Editing an antibody against a staphylococcal pathogenicity island protein

Our target is a pathogenicity island protein from Staphylococcus, with this sequence: MKQQNKKEVQELPEEHRHVLNEIINAPNKHITRDKLVMKLGKPQSYTRTINAIISELILKYGYIIGSTRRNGYYLCESNEDIDKAIYTLQSLNGGIFRRIEVLKKAKQNK

The site centres on a loop running from A26 to H30. Beside it lie a helix bearing K35, M38 and K39, and an acidic stretch with E77, E80 and D81.

We start from this antibody Fv: VH: QVQLVQSGAEVKKPGSSVKVSCKASGYTFTSYQMHWVRQAPGQGLEWMGWIRPASGNTQYNEKFKGRVTITADKSTSTAYMELSSLRSEDTAVYYCARLEDDDKYWGQGTTVTVSS VL: DIQMTQSPSSLSASVGDRVTITCKASQNIYDDLAWYQQKPGKAPKSLISSASTLQSGVPSRFSGSGSGTDFTLTISSLQPEDFATYFCQQSFSNTLTFGQGTKVEIK

Co-folded model of the target and the binder:
């Protein structure tokens, strides 16, 4: 399950390629969104664009990118990496589910 | 527990090559870069490069470009560093290391001595 | 490359002294700084990550502070086992660099 291929990188829009390369070349496995913005030479407002680019890298272009709240984005290169990324997303969904249940209960009380 | 176990000391002649191995255990080898760092006698630490074992992608310190090759064998969870065209100033202890932000692990070091 | 400059290069101190070692980066590295301890003939041992996070098993007399370009390692009360060489290391860039080291010697 390899995401790195010189030919595949050349098919990406330029901005997507730059973001992907910073994730791949990060020496400590992870790169935070703030570091991405800094290393790309972009203003702080680029944060929303980074989120969109990461989403497209995953959903449209098939790159398996995980995230953690503390350390940021990483390329998943093992089943363990993928499992950790799934766990993070499931934890976020659980929080959303609990919030929905509180709001539903409030509606019933009115 | 994470362990990085390196091959034994080597004595080499100038102009030859050395290949040091680093066997990893206690973690998923393909999830983390493996770094190589050296230390000449009485000197500081000098980063040589890293490899992503899953893809084989590498990054090298420009100082060593052309002389250093870092490889990995996923089936044995072993990383290798080969330094060619050896000189006396390459006499050093060579370390492999896993250096992510929260956890850092070092091999025991491999002494390479380059002398006539 | 990001240059890391440590001060002092060496120091002499007595058991119980407060020791301060500084590390200066040639550019902003945020908090991407680690501190290591190295004794003769041994691999480096990680003390501090992310500028201030104490590593597991490291005594609380060690602390790290700073961000951006200026960083400090402090040993609040020097012990006999703390005589060693200390290195800082940045990991903000794609290439890692180490400070030249600070040797802490018994007075």
């Amino acid at each position: 399950m390899k995401q790195q291929n010189k030919k595949e990188v050349q098919e990406l829009p330029e901005e997507h390629r730059h973001v992907l390369n910073e994730i791949i070349n990060a020496p400590n496995k992870h790169i935070t969104r703030d570091k991405l913005v800094m290393k790309l030479g972009k203003p702080q407002s680029y944060t929303r664009t980074i989120n969109a680019i990461i989403s497209e890298l995953i959903l449209k272009y098939g790159y398996i990118i995980g995230s953690t709240r503390r350390n940021g984005y990483y390329l998943c290169e093992s089943n363990e990496d993928i499992d950790k990324a799934i766990y993070t997303l499931q934890s976020l969904n659980g929080g959303i589910f609990r919030r929905i249940e509180v709001l539903k209960k409030a509606k019933q009380n009115k | 527990q994470v362990q990085l176990v390196q091959s034994g000391a080597e004595v080499k002649k100038p102009g030859s090559s050395v290949k040091v191995s680093c066997k990893a255990s206690g973690y998923t080898f393909t999830s983390y870069q493996m770094h190589w760092v050296r230390q000449a006698p009485g000197q500081g630490l000098e980063w040589m490069g890293w490899i992503r074992p899953a893809s084989g992608n590498t990054q090298y310190n420009e100082k060593f470009k052309g002389r250093v090759t870092i490889t990995a064998d996923k089936s044995t969870s072993t990383a290798y560093m080969e330094l060619s065209s050896l000189r006396s100033e390459d006499t050093a202890v060579y370390y492999c290391a896993r250096l992510e932000d929260d956890d850092k692990y070092w091999g025991q070091g491999t002494t390479v001595t380059v002398s006539s | 490359d990001i240059q890391m400059t440590q001060s002092p290069s060496s120091l002499s101190a007595s058991v119980g002294d407060r020791v301060t070692i500084t590390c200066k980066a040639s550019q902003n590295i945020y908090d991407d700084l680690a501190w290591y301890q190295q004794k003769p003939g041994k691999a480096p041992k990680s003390l501090i990550s992310s500028a201030s996070t104490l590593q597991s098993g490291v005594p609380s007399r060690f602390s790290g502070s700073g961000s951006g370009t200026d960083f400090t390692l402090t040993i609040s009360s020097l012990q006999p086992e703390d005589f060693a060489t200390y290195f800082c290391q940045q990991s903000f860039s794609n290439t890692l660099t180490f400070g030249q080291g600070t040797k802490v010697e018994i007075k």

Antibody residues are called heavy or light and numbered sequentially along each chain; residues without a chain name are the target's. All structures and binding effects here are computed, not measured, and may be mistaken. Each mutant is built on the best design so far, the reference, and compared with it.

We begin with light F92V, in CDR-L3. The phenylalanine rests against K35 and K39, and its backbone hydrogen-bonds to K39. The predicted result is a large setback. No reliable bound structure emerges, but perhaps a short, beta-branched side chain fits poorly against these lysines.

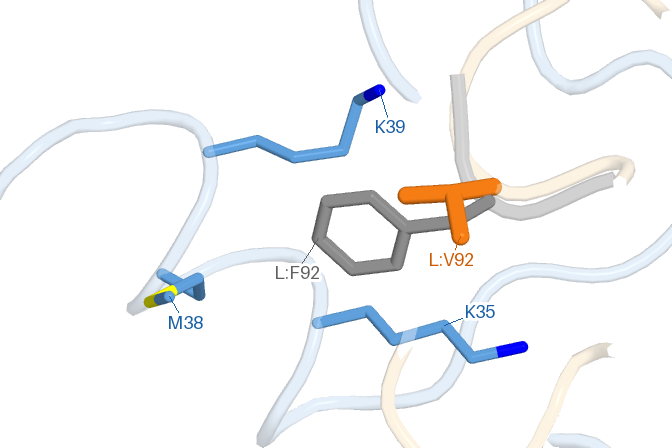
Light F92V is laid onto the reference pose, with the old side chain gray, the new one orange, and target K35, M38 and K39 blue. Only one of the repeated predictions is pictured each time, with dashes for its possible hydrogen bonds; the text follows the consensus of the predictions, so the two can differ.

Light F92L replaces the same lysine-facing ring with leucine. This edit is expected to lower affinity sharply. The complex is again uncertain, so we can only infer that leucine cannot stand in for the ring in these surroundings.

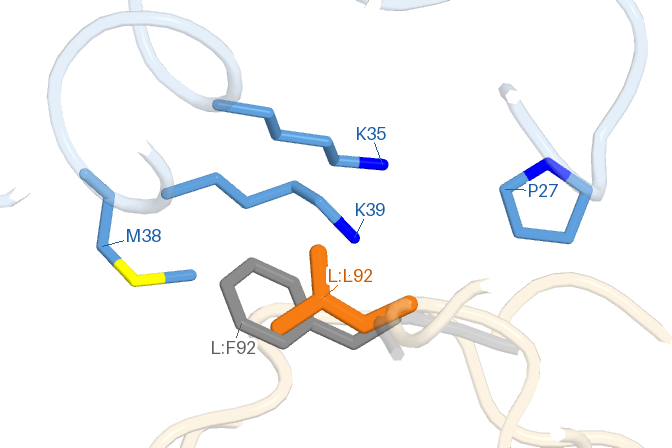
Light F92L is shown with target P27, K35, M38 and K39.

Light Y30W changes a CDR-L1 tyrosine that lies against M38. Predicted binding afterwards is far weaker. We have no dependable new contacts, though the bulkier indole may be hard to fit beside the helix.

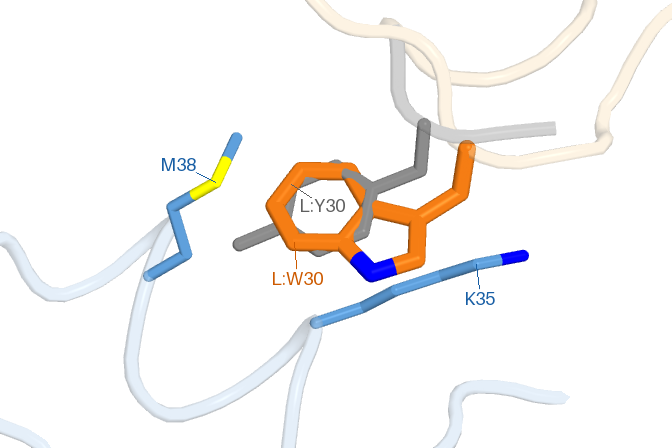
Light Y30W is shown with target K35 and M38.

Heavy A54V/D101W alters a CDR-H2 alanine touching E77 and a CDR-H3 aspartate hydrogen-bonded to N28. Our calculations predict that the pair greatly weakens binding, and they leave the antibody's placement unresolved. Either enlargement could crowd the interface.

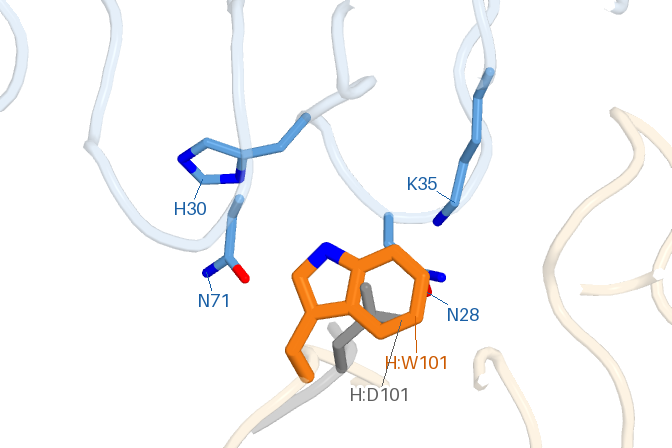
Heavy D101W is shown with target N28, H30, K35 and N71.

Next comes heavy T28L/D102G with light Y30N/S93A. Heavy T28 hydrogen-bonds to E80, and heavy D102 pairs with R70 and bonds to N71. Light Y30 meets M38, while light S93 grazes P27 and K39. The forecast is a major setback. Lost polar groups may matter, but without a trustworthy structure we cannot assign blame.

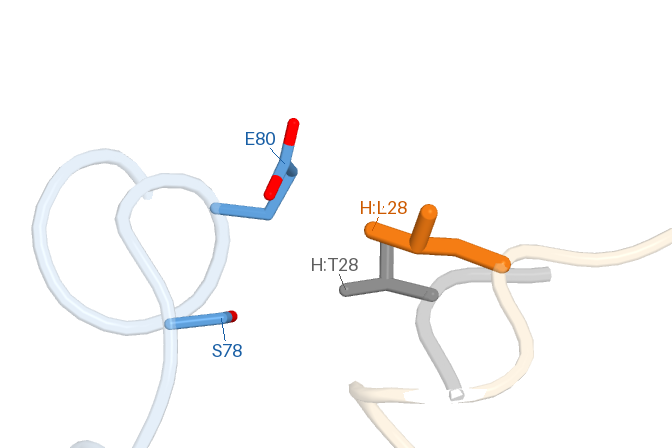
Heavy T28L is shown with target S78 and E80.

Heavy E100L with light F92L changes a CDR-H3 glutamate that just brushes N28, plus the ring against K35 and K39. The combination is expected to cut affinity severely. Its binding geometry is unclear, and the light edit, damaging alone, may be explanation enough.

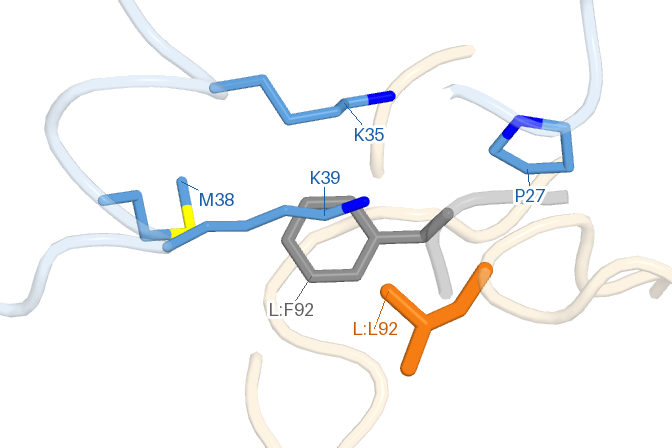
Light F92L appears with target P27, K35, M38 and K39.

Heavy Q33P/S55N replaces a CDR-H1 glutamine that hydrogen-bonds to the backbone of A26 and K29, and a CDR-H2 serine that skims E77. Modelled binding is stronger, and this mutant becomes the reference. The proline sits against N28, while the asparagine only grazes L75 and E77. Heavy R52 gains backbone partners at A26 and N28, and heavy E100 settles against N28, although heavy D102 lets go of R70 and N71. The target loop may be better seated, but neither edit is tested alone.

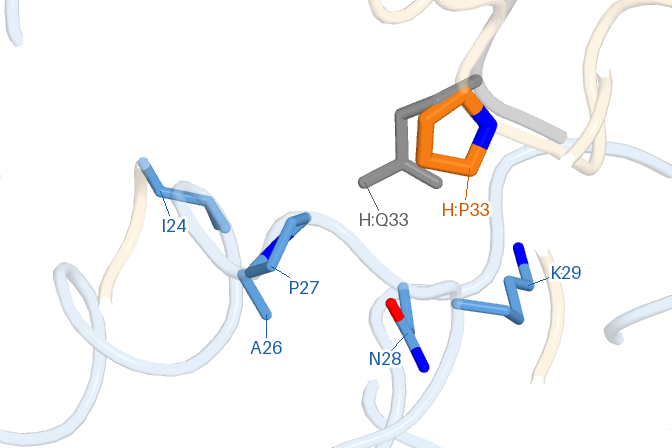
Heavy Q33P is shown with target I24 and A26 through K29.

Heavy N55K now changes that asparagine at the fringe of L75 and E77. The calculations predict strengthened binding, so lysine joins the reference. It makes no lasting target contact, so contacts do not explain the gain; longer-range attraction to the acidic stretch is one possibility.

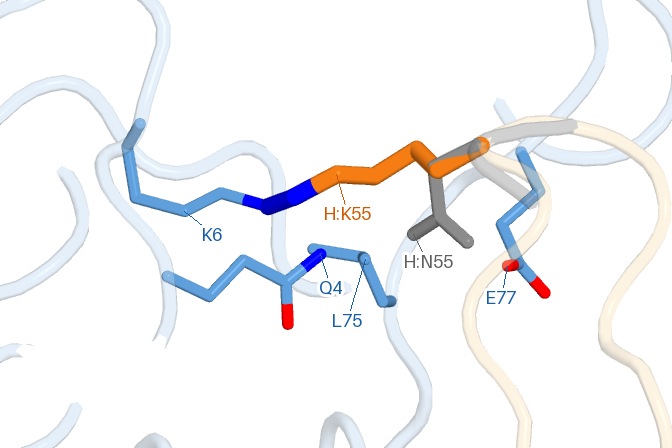
Heavy N55K is shown with target Q4, K6, L75 and E77.

Consider heavy S31R/R52Y/A54G with light Y30F. Heavy S31 hydrogen-bonds to K29, S78 and D81. Heavy R52 bonds to the backbone of I24, A26 and N28 and forms a salt bridge with E77. Heavy A54 touches E77, and light Y30 touches M38. In sum, we get a large predicted setback, with no settled complex. Dismantling that polar network is a plausible cause.

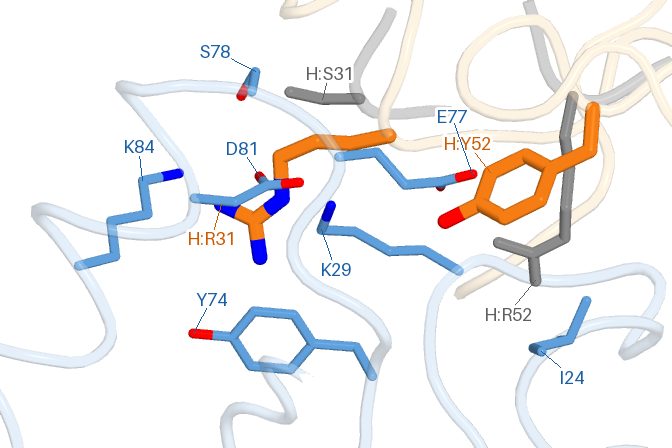
Heavy R52Y and S31R are laid onto the reference pose near target I24, K29, E77, S78 and D81.

Heavy L99S changes a CDR-H3 leucine that scarcely reaches N28. It is expected to leave affinity about intact, and the reference stays. Serine hydrogen-bonds to N28, heavy D101 bonds to H30 and heavy K55 meets L75, but heavy E100 loses its hold on N28 and K29. Gains and losses may cancel.

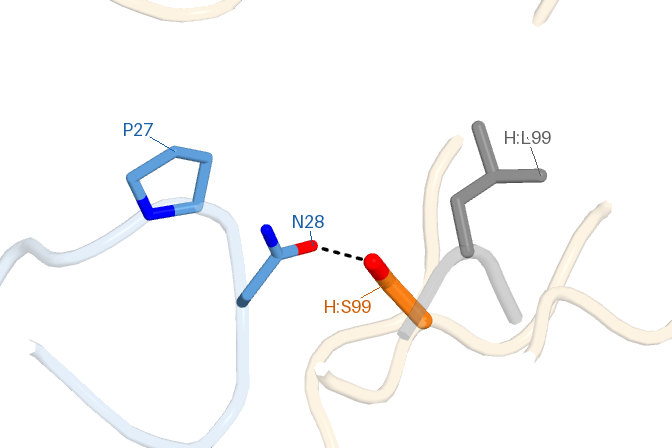
Heavy L99S is shown with target P27 and N28.

In heavy S31E/Y32R/P33L/K55D, the outgoing serine bonds to K29, S78 and D81, the tyrosine leans on K29, the proline covers P27 through K29, and the lysine has no steady partner. Computed binding is much weaker, with no credible bound arrangement. The added carboxylates may be repelled by the acidic stretch, though the other edits could also contribute.

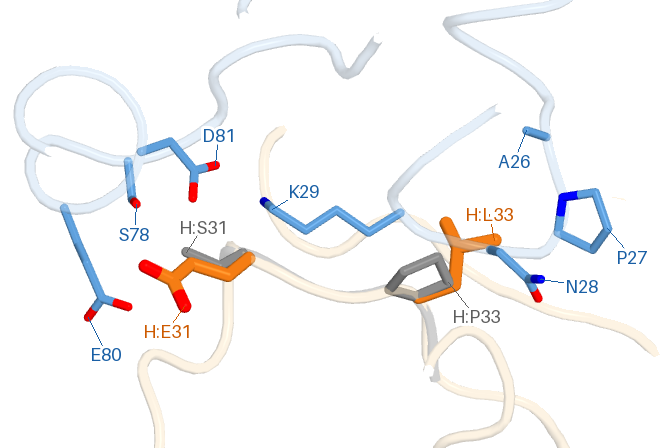
Heavy S31E and P33L are laid onto the reference pose near target A26 through K29, S78, E80 and D81.

Now take heavy E100L alone. In this reference, the glutamate lies against N28 and K29 and hydrogen-bonds to the K29 backbone. Our calculations predict weakened binding. Leucine hardly reaches N28, heavy P33 loses P27 and N28, and heavy R52 gives up its bond to N28 while leaning on E77. Removing the polar tip seems to loosen the neighbours' grip too.

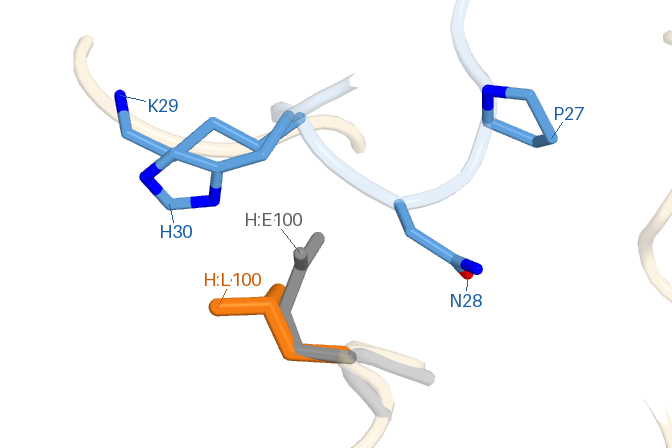
Heavy E100L is shown with target P27 through H30.

Heavy P33N/A54G/K55N with light Y30S changes the proline on the target loop, the alanine on E77, the unpartnered lysine and the tyrosine on M38. The predicted verdict is a setback. Heavy N33 bonds to the backbone of A26 and P27, heavy N55 bonds to E77, and light S30 still meets M38. However, heavy G54 only skims E77, heavy H35 stops packing against P27, and heavy R52 loses its bonds to I24 and A26. Those losses may outweigh the new bonds.

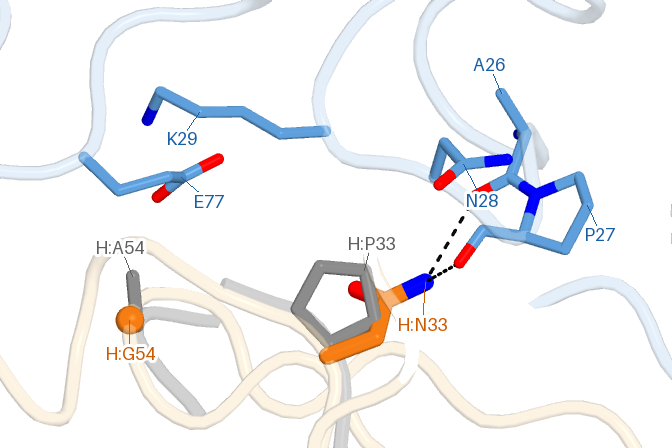
Heavy P33N and A54G are shown with target A26 through K29 and E77.

Next is heavy L99S with light Y30V/D32A/F92L. Heavy L99 grazes N28, light Y30 touches M38, light D32 forms a salt bridge with K35, and light F92 holds K39. This set is expected to raise affinity, and it becomes the reference. Heavy S99 bonds to N28, while heavy E100 and D101 shift toward H30. Light V30 meets D34 and M38, light A32 meets K35, and light L92 spans K35, M38 and K39, keeping the backbone bond. Alone, in earlier references, the serine is predicted to be neutral and the leucine harmful, so context evidently matters. Perhaps the smaller side chains fit the helix as a group.

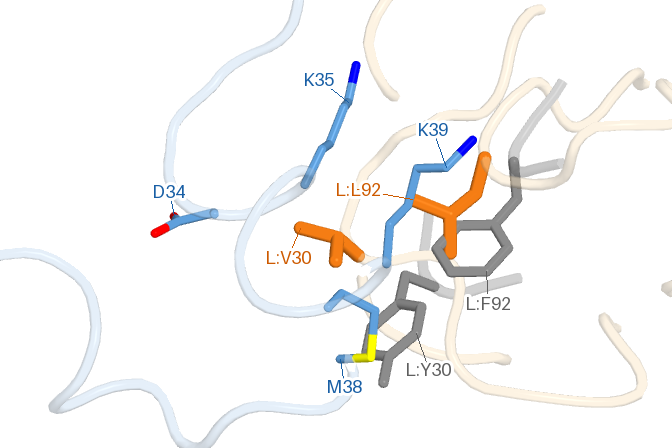
Light F92L and Y30V are shown with target D34, K35, M38 and K39.

We turn to heavy T30Q/P33F/E100D with light S91L. Heavy T30 brushes E77 and S78, heavy P33 lies on P27 and K29, heavy E100 touches H30, and light S91 hydrogen-bonds to N28. Predicted binding is far weaker. The glutamine stays peripheral and the phenylalanine contacts A26, P27 and K29, but the aspartate and leucine hardly engage. Heavy R52 loses its bonds to A26 and K29 and sits near the positive charge of K29. The loop's fit is probably disturbed, by no identifiable single edit.

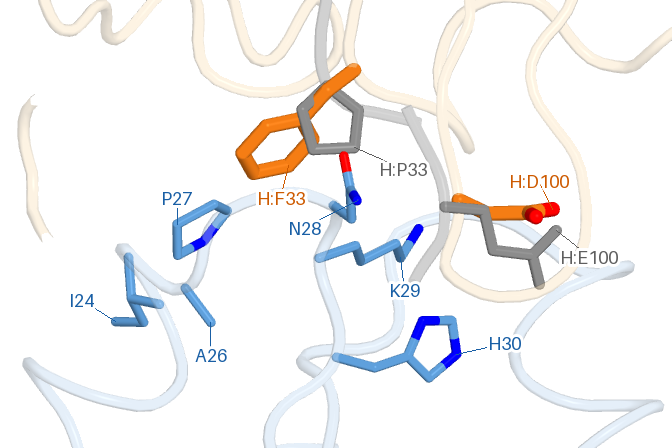
Heavy P33F and E100D are shown with target I24 and A26 through H30.

Heavy D102E lengthens a CDR-H3 aspartate that now hydrogen-bonds to N28. The calculations predict essentially unchanged binding, so we keep the reference. Glutamate forms a salt bridge with K35 instead, apparently an even trade.

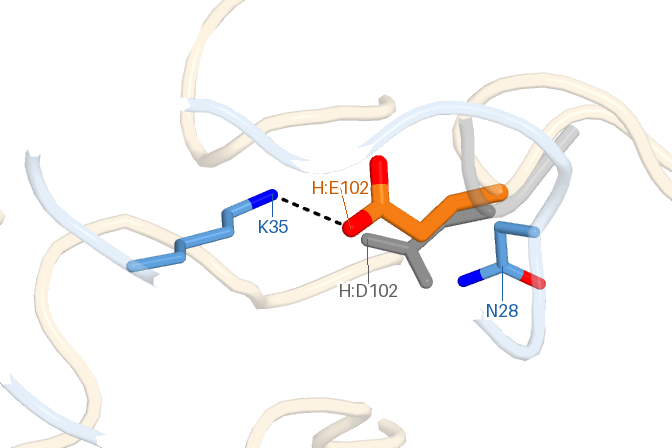
Heavy D102E is shown with target N28 and K35.

Heavy D101Q changes an aspartate that nestles against H30 and N71, hydrogen-bonds to them, and bonds backbone to backbone with N28. The prediction amounts to a neutral change, and the edit is not kept. Glutamine only grazes N28, H30 and K35, so the contacts do not explain this tolerance.

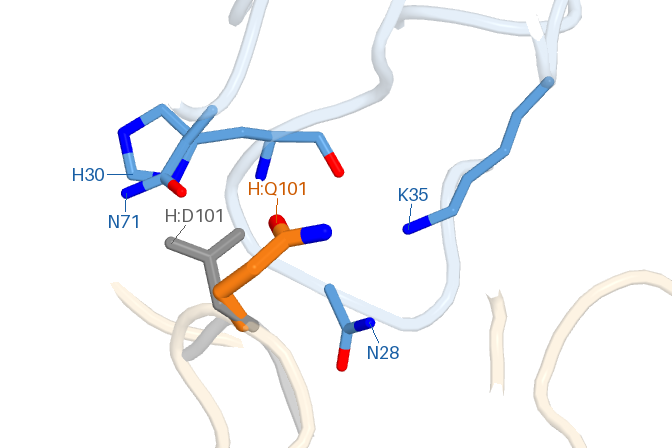
Heavy D101Q is shown with target N28, H30, K35 and N71.

Heavy R52D replaces the arginine that bonds to the backbone of I24, A26 and K29 and pairs with E77. It is expected to lower affinity drastically. No convincing complex results; aspartate is probably too short, cannot donate those hydrogen bonds, and may repel E77.

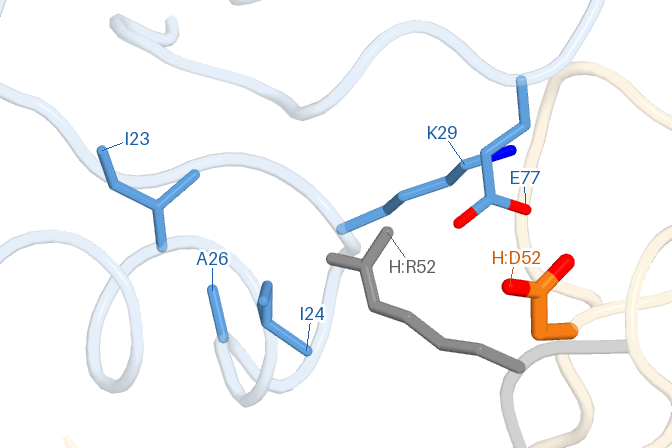
Heavy R52D is shown with target I23, I24, A26, K29 and E77.

The best design, then, carries heavy Q33P/S55K/L99S and light Y30V/D32A/F92L. It is predicted to bind far better than the start, with a confidently modelled interface. Here is its sequence: VH: QVQLVQSGAEVKKPGSSVKVSCKASGYTFTSYPMHWVRQAPGQGLEWMGWIRPAKGNTQYNEKFKGRVTITADKSTSTAYMELSSLRSEDTAVYYCARSEDDDKYWGQGTTVTVSS VL: DIQMTQSPSSLSASVGDRVTITCKASQNIVDALAWYQQKPGKAPKSLISSASTLQSGVPSRFSGSGSGTDFTLTISSLQPEDFATYFCQQSLSNTLTFGQGTKVEIK

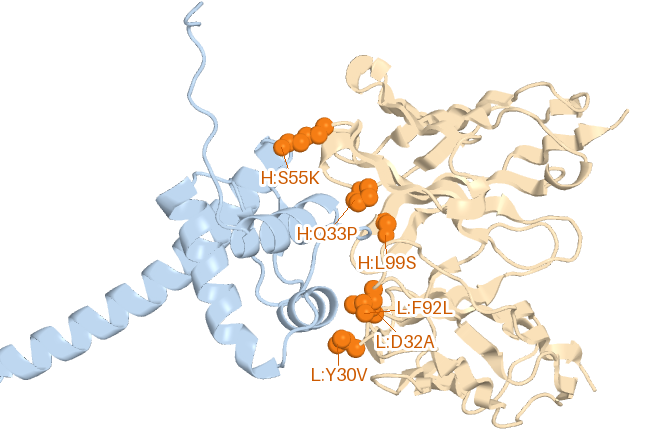
The whole final complex has the target pale blue, the antibody pale orange, and side chains changed from the start as orange spheres.

So what does this target want? The predictions favor a snug, largely polar cradle for its loop. Heavy R52 supplies a long, positive hydrogen-bond donor for the target backbone and E77. Heavy P33, H35 and W50 and light L96 surround P27, while the small hydroxyl side chains of heavy S99 and light S91 meet N28. Heavy T28 and S31 offer hydrogen bonds to the acidic stretch. Lysine is preferred to asparagine at heavy 55, and glutamate to leucine at heavy 100, whereas heavy 101 and 102 accept the polar swaps tried.

Along the helix, the predictions favor valine, alanine and leucine at light 30, 32 and 92, introduced together with heavy S99. They argue against shrinking light 92 alone, putting tryptophan at light 30, or reversing the charge at heavy 52. More tentatively, since the evidence comes from combined edits, they discourage extra bulk around the target loop and new negative charge facing the acidic stretch.